# Designing a minibinder against an RNA 2',3'-cyclic phosphodiesterase

An arginine stands on a strand of our target, with a histidine and a threonine nearby and more basic residues in the surrounding loops. The target is an RNA 2',3'-cyclic phosphodiesterase from Thermoproteota, possibly just one domain of it.

Here is its sequence: MVGRLARLRDSIAHTGVPMKTVEDENFHITLRFIGEVSEPVAAEIGERLASIRFERFRIELRGLGAFPRPDRPRVVWVGVGGGAGELRRIRDEVERILTSMGFSPEKQEFHPHVTLARIKGARNLPALVKLLREMGDVEVGSVEVSSIRLKQSILTRQGPIYKTLYEVKAASSGRV

And here is the starting binder, 64 residues long: MIDPDDFPFDPSYESLYSEDERPSTADQQEDDAIRRFVARLEEAEKNGEDPTGHFRYIVIPLNQ

The two are predicted to dock like this:
Amino acid sequence: MVGRLARLRDSIAHTGVPMKTVEDENFHITLRFIGEVSEPVAAEIGERLASIRFERFRIELRGLGAFPRPDRPRVVWVGVGGGAGELRRIRDEVERILTSMGFSPEKQEFHPHVTLARIKGARNLPALVKLLREMGDVEVGSVEVSSIRLKQSILTRQGPIYKTLYEVKAASSGRV
Amino acid sequence: MIDPDDFPFDPSYESLYSEDERPSTADQQEDDAIRRFVARLEEAEKNGEDPTGHFRYIVIPLNQ
């Protein structure tokens, strides 16, 4: 699966449009952006995430798209078809936890996606727009969802440093 | 000195995409955090400071 995402990302980069691509090890679906919080608050978030129960499930990655829209791409992404409902259930659990801790609720509709690249400029943009139109229905493949992570990005003069602070694994399926 | 290629967003190139064409709320918040950090680095170079920025988010990883 990561290989198929990487090949699609590389096709986007080949257009020559200025961009920052997402590295193979960093492909993910964001459930919630939190921002800066104190270490004790981050620890409490991690502890409460442990209450989320879910079984392993598969999602289908399909459809190349862009925010805000394909003819003016700022963020290029792959969408989620099958399995989006279970992702939403998990995201709703996350939202309930954060709201109970005093965070403001997310107002935007949940649109699950995998970011491939962030566009930095307009050089050769028509080539990218054409590619987005041609691949709007691309089927990338399926991937198993087996964990949720609380992550930290540390921004430094030398670039970002990514850390996993907490991980919640899927429950075992029933007995065999 | 910041290398613009080390960050996912360079505000100087994205000014053409104004308020109504920004990414979704989650992407906007991340981009804003990065943009504010880049601005801090530019000021810090004059003051001999080495600032850091932090943000947290909850994700489904795909690297497995």
């Amino acid at each position: 699966m990561v290989g198929r995402l990487a090949r699609l990302r590389d096709s986007i980069a080949h257009t020559g449009v200025p961009m920052k691509t997402v590295e193979d090890e960093n492909f993910h679906i964001t459930l919630r952006f939190i921002g800066e919080v104190s270490e004790p608050v981050a620890a409490e978030i991690g502890e409460r995430l442990a209450s989320i129960r879910f079984e392993r499930f598969r999602i289908e990655l399909r459809g190349l798209g862009a925010f805000p829209r394909p003819d003016r791409p700022r963020v290029v992404w792959v969408g989620v078809g099958g399995g989006a409902g279970e992702l939403r259930r998990i995201r709703d659990e996350v939202e309930r936890i954060l709201t109970s801790m005093g965070f403001s609720p997310e107002k935007q509709e949940f649109h699950p996606h995998v970011t491939l690249a962030r566009i930095k400029g307009a050089r050769n943009l028509p080539a990218l727009v054409k590619l987005l139109r041609e691949m709007g229905d691309v089927e990338v493949g399926s991937v198993e969802v087996s964990s949720i992570r609380l992550k930290q990005s540390i921004l430094t003069r030398q670039g970002p440093i990514y850390k996993t602070l907490y991980e919640v694994k899927a429950a075992s399926s029933g007995r065999v | 000195m910041i290398d613009p290629d080390d960050f996912p967003f360079d505000p100087s190139y994205e000014s053409l995409y104004s308020e109504d064409e920004r990414p979704s709320t989650a992407d906007q918040q991340e981009d804003d955090a990065i943009r504010r950090f880049v601005a801090r680095l530019e000021e810090a170079e004059k003051n001999g400071e080495d600032p850091t920025g932090h943000f947290r988010y909850i994700v489904i990883p795909l690297n497995q």

The structures were all computed, so every binding effect I describe is a prediction, not a measurement. A script chose the replacements and made each mutant from the running best. Replacements always refer to the binder.

## Asp5Arg/Asp50Glu/Thr52Ile

For this mutant, predicted affinity stayed about level with the starting design. In the binder's loops, Arg5 exchanged a salt bridge to target Lys120 for packing on Gly159, Glu50 only grazed Arg157, and position 52 remained peripheral. The lost salt bridges appeared dispensable or compensated.

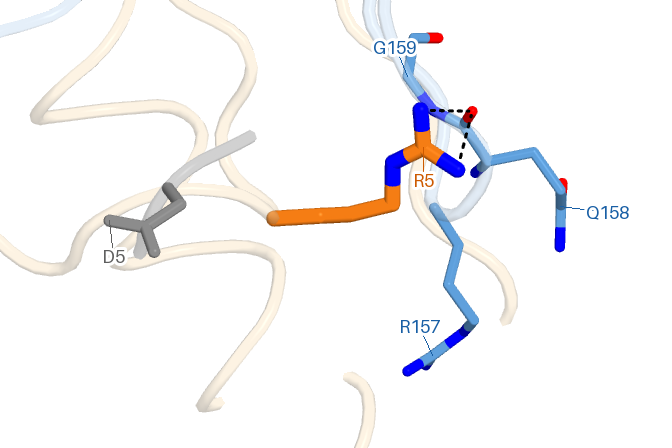
Asp5Arg near target Arg157, Gln158 and Gly159, with the old binder overlaid on the new pose, the old side chain gray, the new one orange and target residues blue. Throughout, dashed lines are the polar contacts of just the one model drawn; the text follows the consensus of the predictions, so the two can differ.

## Tyr17Leu/Ala44Trp/Ile58Trp

I'd call this one a predicted loser, and it had no reliable pose. Ile58, on the binder's strand, had nestled against target Leu31, Ile34, Leu49 and Val94, where tryptophan may have been too bulky. But Tyr17 had also lain against target Arg72 and Arg74, and Ala44 changed too, so the blame was unresolved.

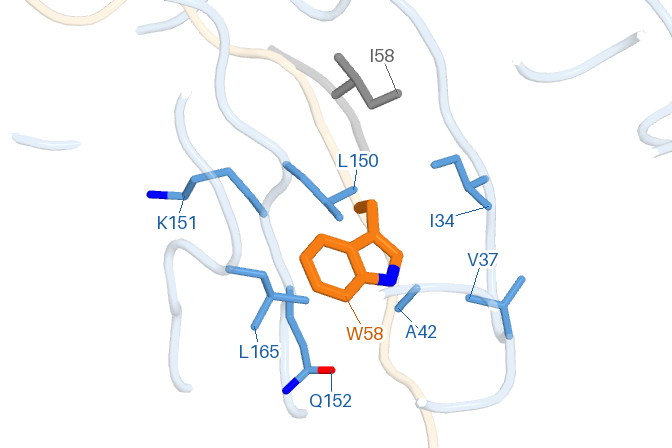
Ile58Trp overlaid on the earlier pose, near target Ile34, Val37 and Leu150.

## Glu45Asp/Asp50Leu/Gly53Pro

The binder bearing these replacements was predicted to stick worse than the running best, with its placement uncertain. Glu45 and Asp50 had paired with target Arg157, and Gly53 had hydrogen-bonded to Leu155's backbone. Proline lacks an amide hydrogen and could have disrupted that strand pairing, though I couldn't separate the effects.

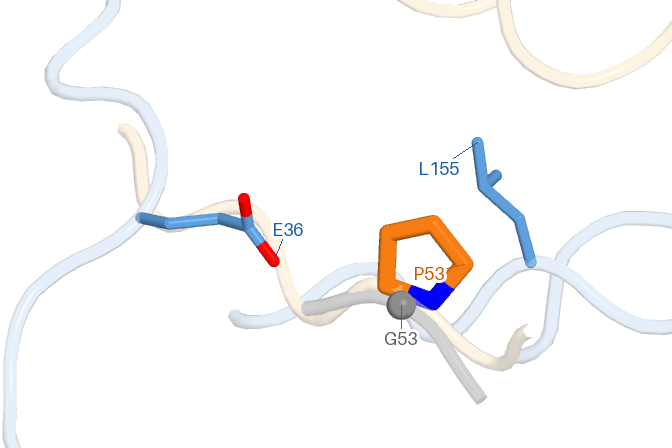
Gly53Pro beside target Glu36 and Leu155.

## Phe37Met

Against the target, Phe37Met made for an essentially unchanged binder in the prediction. On the second helix, methionine kept the contact with target Leu155 and traded Thr156 for Glu36. A flexible hydrophobic chain apparently served as well as a ring.

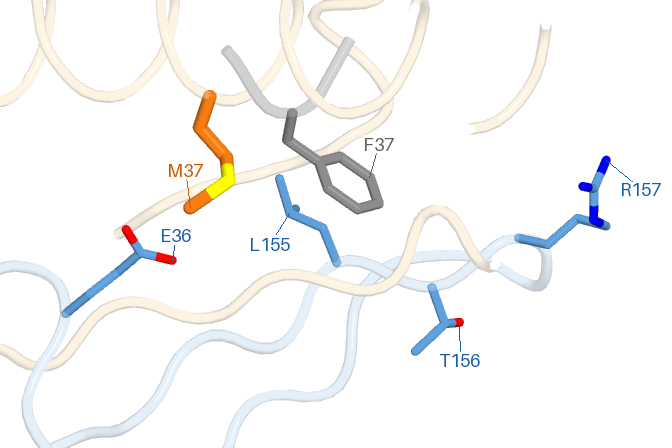
Phe37Met among target Glu36, Leu155, Thr156 and Arg157.

## Asp50Lys

Predicted affinity held roughly steady. Reversing this loop residue's charge removed its salt bridge to target Arg157, and lysine found no lasting partner. I inferred that the pairing contributed little.

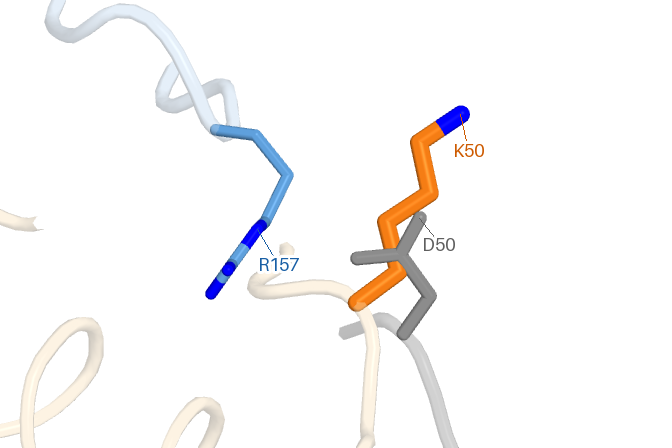
Asp50Lys with target Arg157.

## Ser24Ala

I'd call Ser24Ala a predicted winner, and it became the running best. The loop serine had merely brushed target Phe67, and alanine made no stable contact, so the contacts didn't explain the gain.

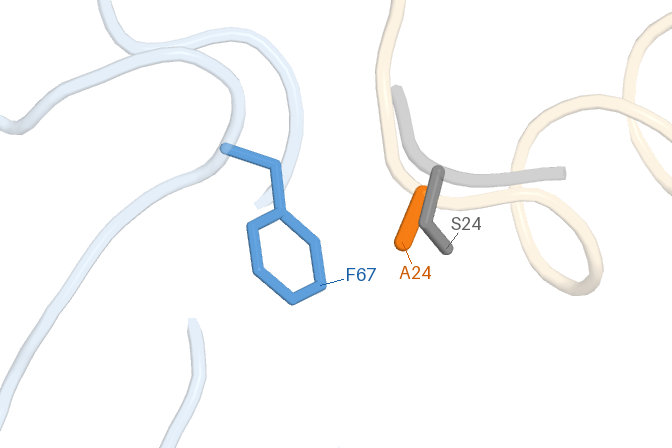
Ser24Ala near target Phe67.

## Asp27Tyr

This mutant was expected to bind less well than the running best. From the second helix, Asp27 had formed a salt bridge with target Arg118, the arginine I began with, and hydrogen bonds with His113 and Thr115. Tyrosine packed on Phe67 and Val75 but lost those polar links, suggesting that a small carboxylate suited this spot.

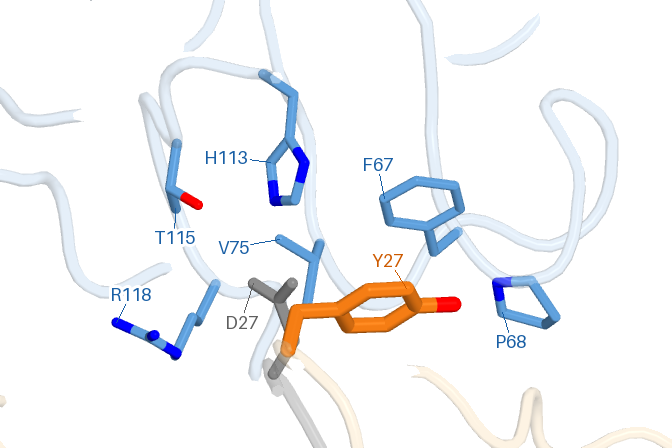
Asp27Tyr among target Phe67, Val75, His113, Thr115 and Arg118.

## Met1Gln/Phe55Leu/Arg56Tyr

Together these made for a better predicted binder, and they were carried forward. On the strand, Tyr56 gave up arginine's salt bridge to target Glu39, kept the hydrogen bond to Gln152, and added packing on Val37, Ala42 and Leu165. A ring with a polar tip plausibly suited that largely hydrophobic patch. Leu55 still lay against target Phe33 and Leu155, while Gln1 hardly reached Arg157. No replacement could take sole credit.

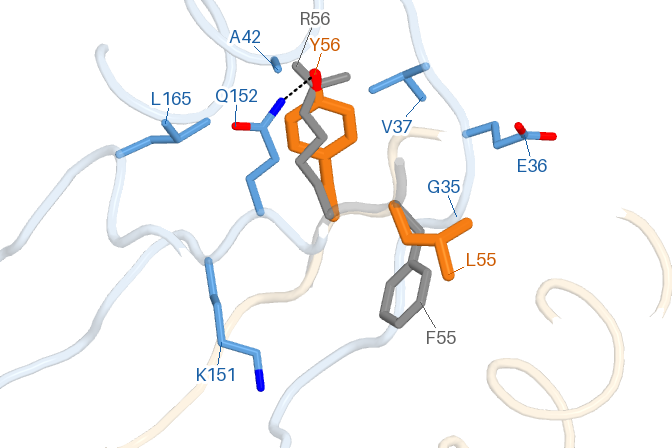
Arg56Tyr and Phe55Leu near target Val37, Ala42, Gln152 and Leu165.

## Asp6Leu/Tyr17Phe/Tyr57Lys

Predicted affinity rose, making this the running best. In the loops, Leu6 extended its packing from target Gln158 to Gly159, and Phe17 touched Pro68 and Arg74 as well as Arg72. On the strand, Lys57 kept its backbone pairing with target Lys151 and gained a hydrogen bond to His28. Any of these could have helped.

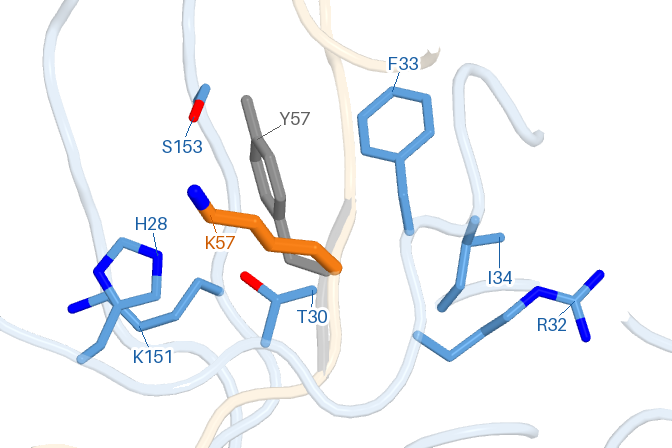
Tyr57Lys near target His28, Phe33 and Lys151.

## Leu6Asn/Asp27Ser/Glu30Gln

I'd call this a heavy loser in the prediction. Ser27 scarcely reached its target partners, and Gln30 stayed on Phe33 but lacked a charge, so neither formed a salt bridge with Arg118. That seemed the likeliest cause, although Asn6 also swapped packing for a hydrogen bond to target Gln158's backbone.

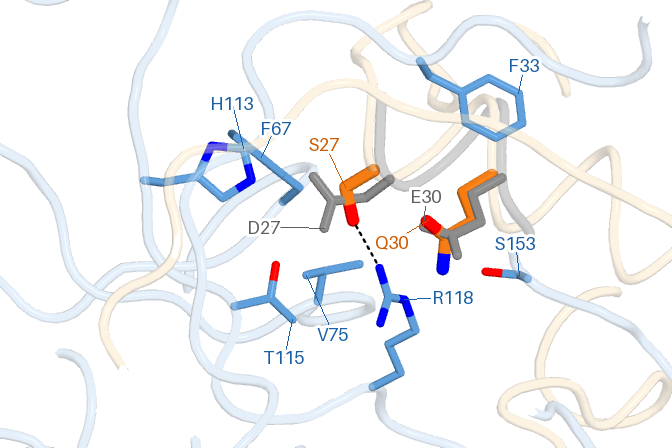
Asp27Ser and Glu30Gln near target Phe33, His113, Thr115 and Arg118.

## Tyr13Phe/Asp27His/Gly53Lys

This binder was predicted to hold on less tightly than the running best. Phe13, on the first helix, kept its packing but had no hydroxyl for target Pro73's backbone. His27 hydrogen-bonded to His113 and Arg118 without the salt bridge, while Lys53 preserved the strand pairing. The result again fitted a preference for aspartate at 27, without isolating it.

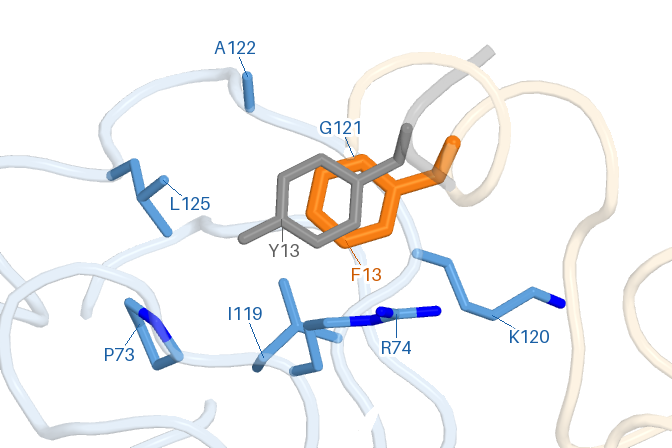
Tyr13Phe beside target Pro73 and the stretch from Ile119 to Ala122.

## Asp31Leu

Asp31Leu made for much the same predicted binder. This second-helix residue lost its salt bridge to target Arg118, and leucine made only glancing contact. Evidently the acids around that arginine were not equally valuable.

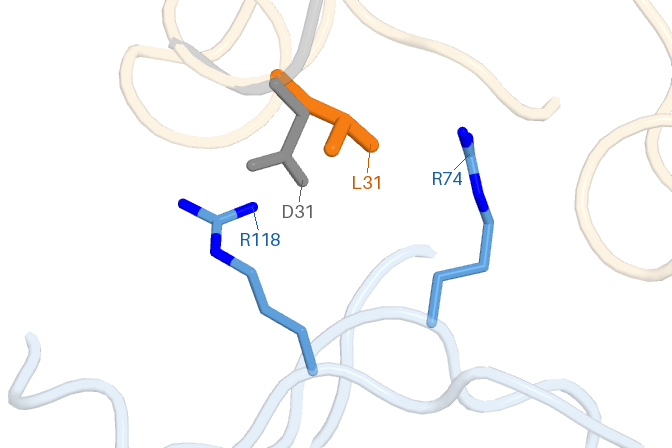
Asp31Leu near target Arg74 and Arg118.

## Glu21Asp/Gln29Arg/Lys57Tyr

For this mutant, computed affinity fell. The shorter Asp21 kept its salt bridge to target Arg72 but lost Arg69 and Pro68. Arg29 paired with Glu106 but approached the like-charged Arg32, and Tyr57 gave up the hydrogen bond to His28. Each was a plausible cost.

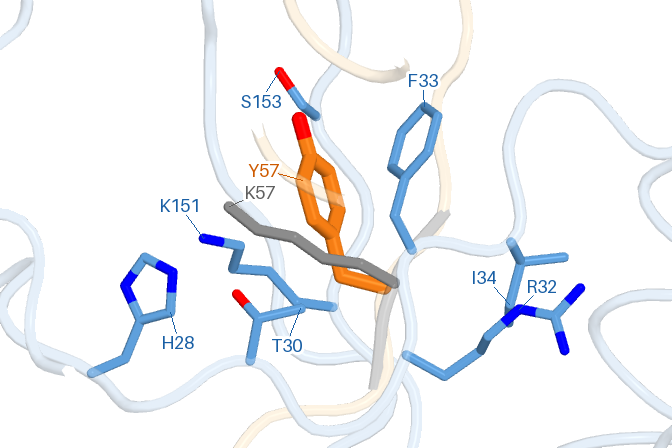
Lys57Tyr near target His28, Phe33, Lys151 and Ser153.

## Tyr13His/Phe17Val/Leu41Glu

I'd call this a predicted loser by a wide margin. His13 lost tyrosine's hold on target Pro73 and Ile119 through Ala122, and Val17 only skimmed Arg72. Glu41 gained a salt bridge to Arg157, which apparently couldn't offset the lost aromatic packing.

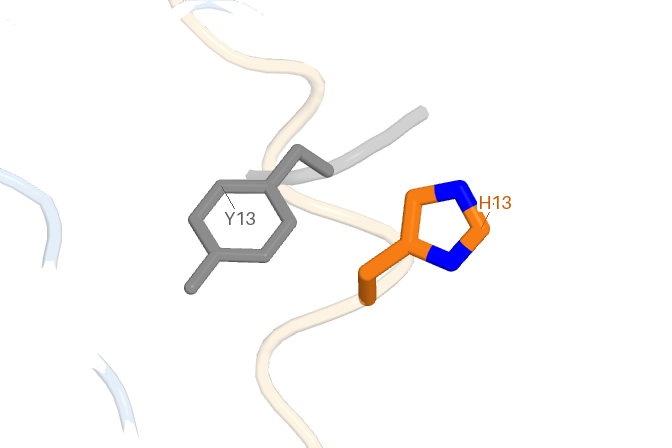
Tyr13His, with the old binder overlaid on the new pose and no target residue close enough to draw.

## Phe17Trp/Glu30Gln/Ala33Val

The binder bearing these was modelled to stick worse than the running best. Trp17 lost contact with target Pro68, Gln30 again lacked the salt bridge to Arg118, and Val33 added packing on Glu36. Glu30Gln had now accompanied both this decline and an earlier one, though it was never tested alone.

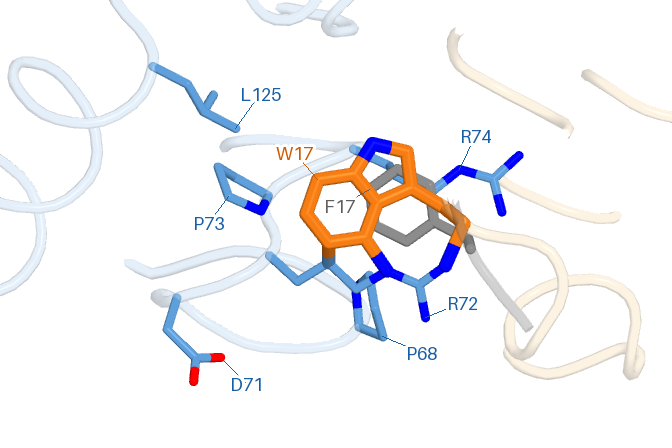
Phe17Trp near target Pro68, Arg72 and Arg74.

## Phe7Glu/Asp50Glu/Tyr56His

These made for a far worse predicted binder. Glu7 lost its packing on target Gly159, and His56 kept the strand pairing but no longer reached Ala42 or Leu165. Glu50 retained the salt bridge to Arg157, so I suspected the lost hydrophobic contacts.

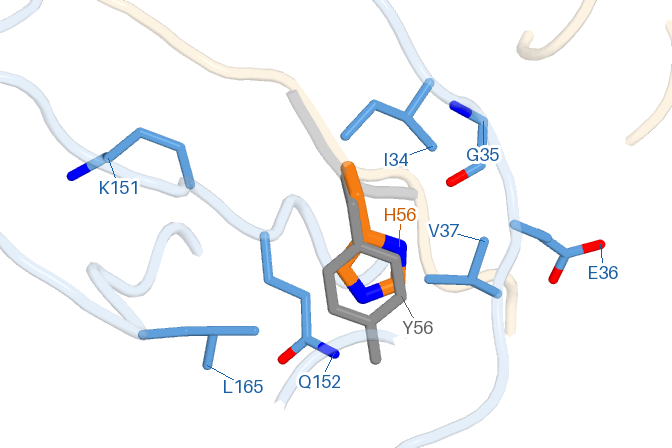
Tyr56His near target Ile34, Val37, Gln152 and Leu165.

## The design with Met1Gln/Asp6Leu/Tyr17Phe/Ser24Ala/Phe55Leu/Arg56Tyr/Tyr57Lys

This was the overall best, predicted to bind far better than the start, with a confidently modelled interface.

Its sequence was: QIDPDLFPFDPSYESLFSEDERPATADQQEDDAIRRFVARLEEAEKNGEDPTGHLYKIVIPLNQ

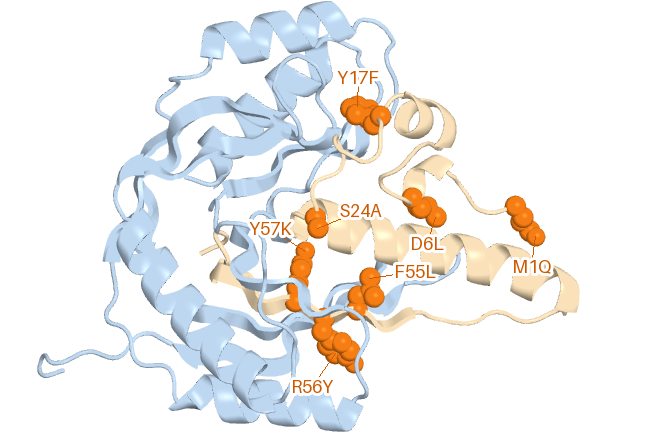
The final complex, with the target pale blue, the binder pale orange and side chains that differ from the start as orange spheres.

## What this target wants

The predictions favored aspartate at binder position 27, facing target Arg118, His113 and Thr115, and probably glutamate at 30. The charges at 31 and 50 were expendable individually, and methionine could replace phenylalanine at 37.

The remaining preferences came from combined replacements and were less certain. The binder's strand paired backbone to backbone with the target, and did best with leucine at 55, tyrosine at 56, lysine at 57 and isoleucine at 58. Its Ile60 and Leu62 also packed against hydrophobic target residues but were never varied. Elsewhere, the predictions favored hydrophobic side chains at 6 and 7, tyrosine at 13, phenylalanine at 17, and glutamate at 21 to reach target Arg69 and Arg72. Alanine at 24 helped on its own, for reasons unknown.

On this computed evidence, I would avoid neutralizing 27 or 30, shrinking the rings at 13, 17 or 56, and putting proline at 53 or tryptophan at 58.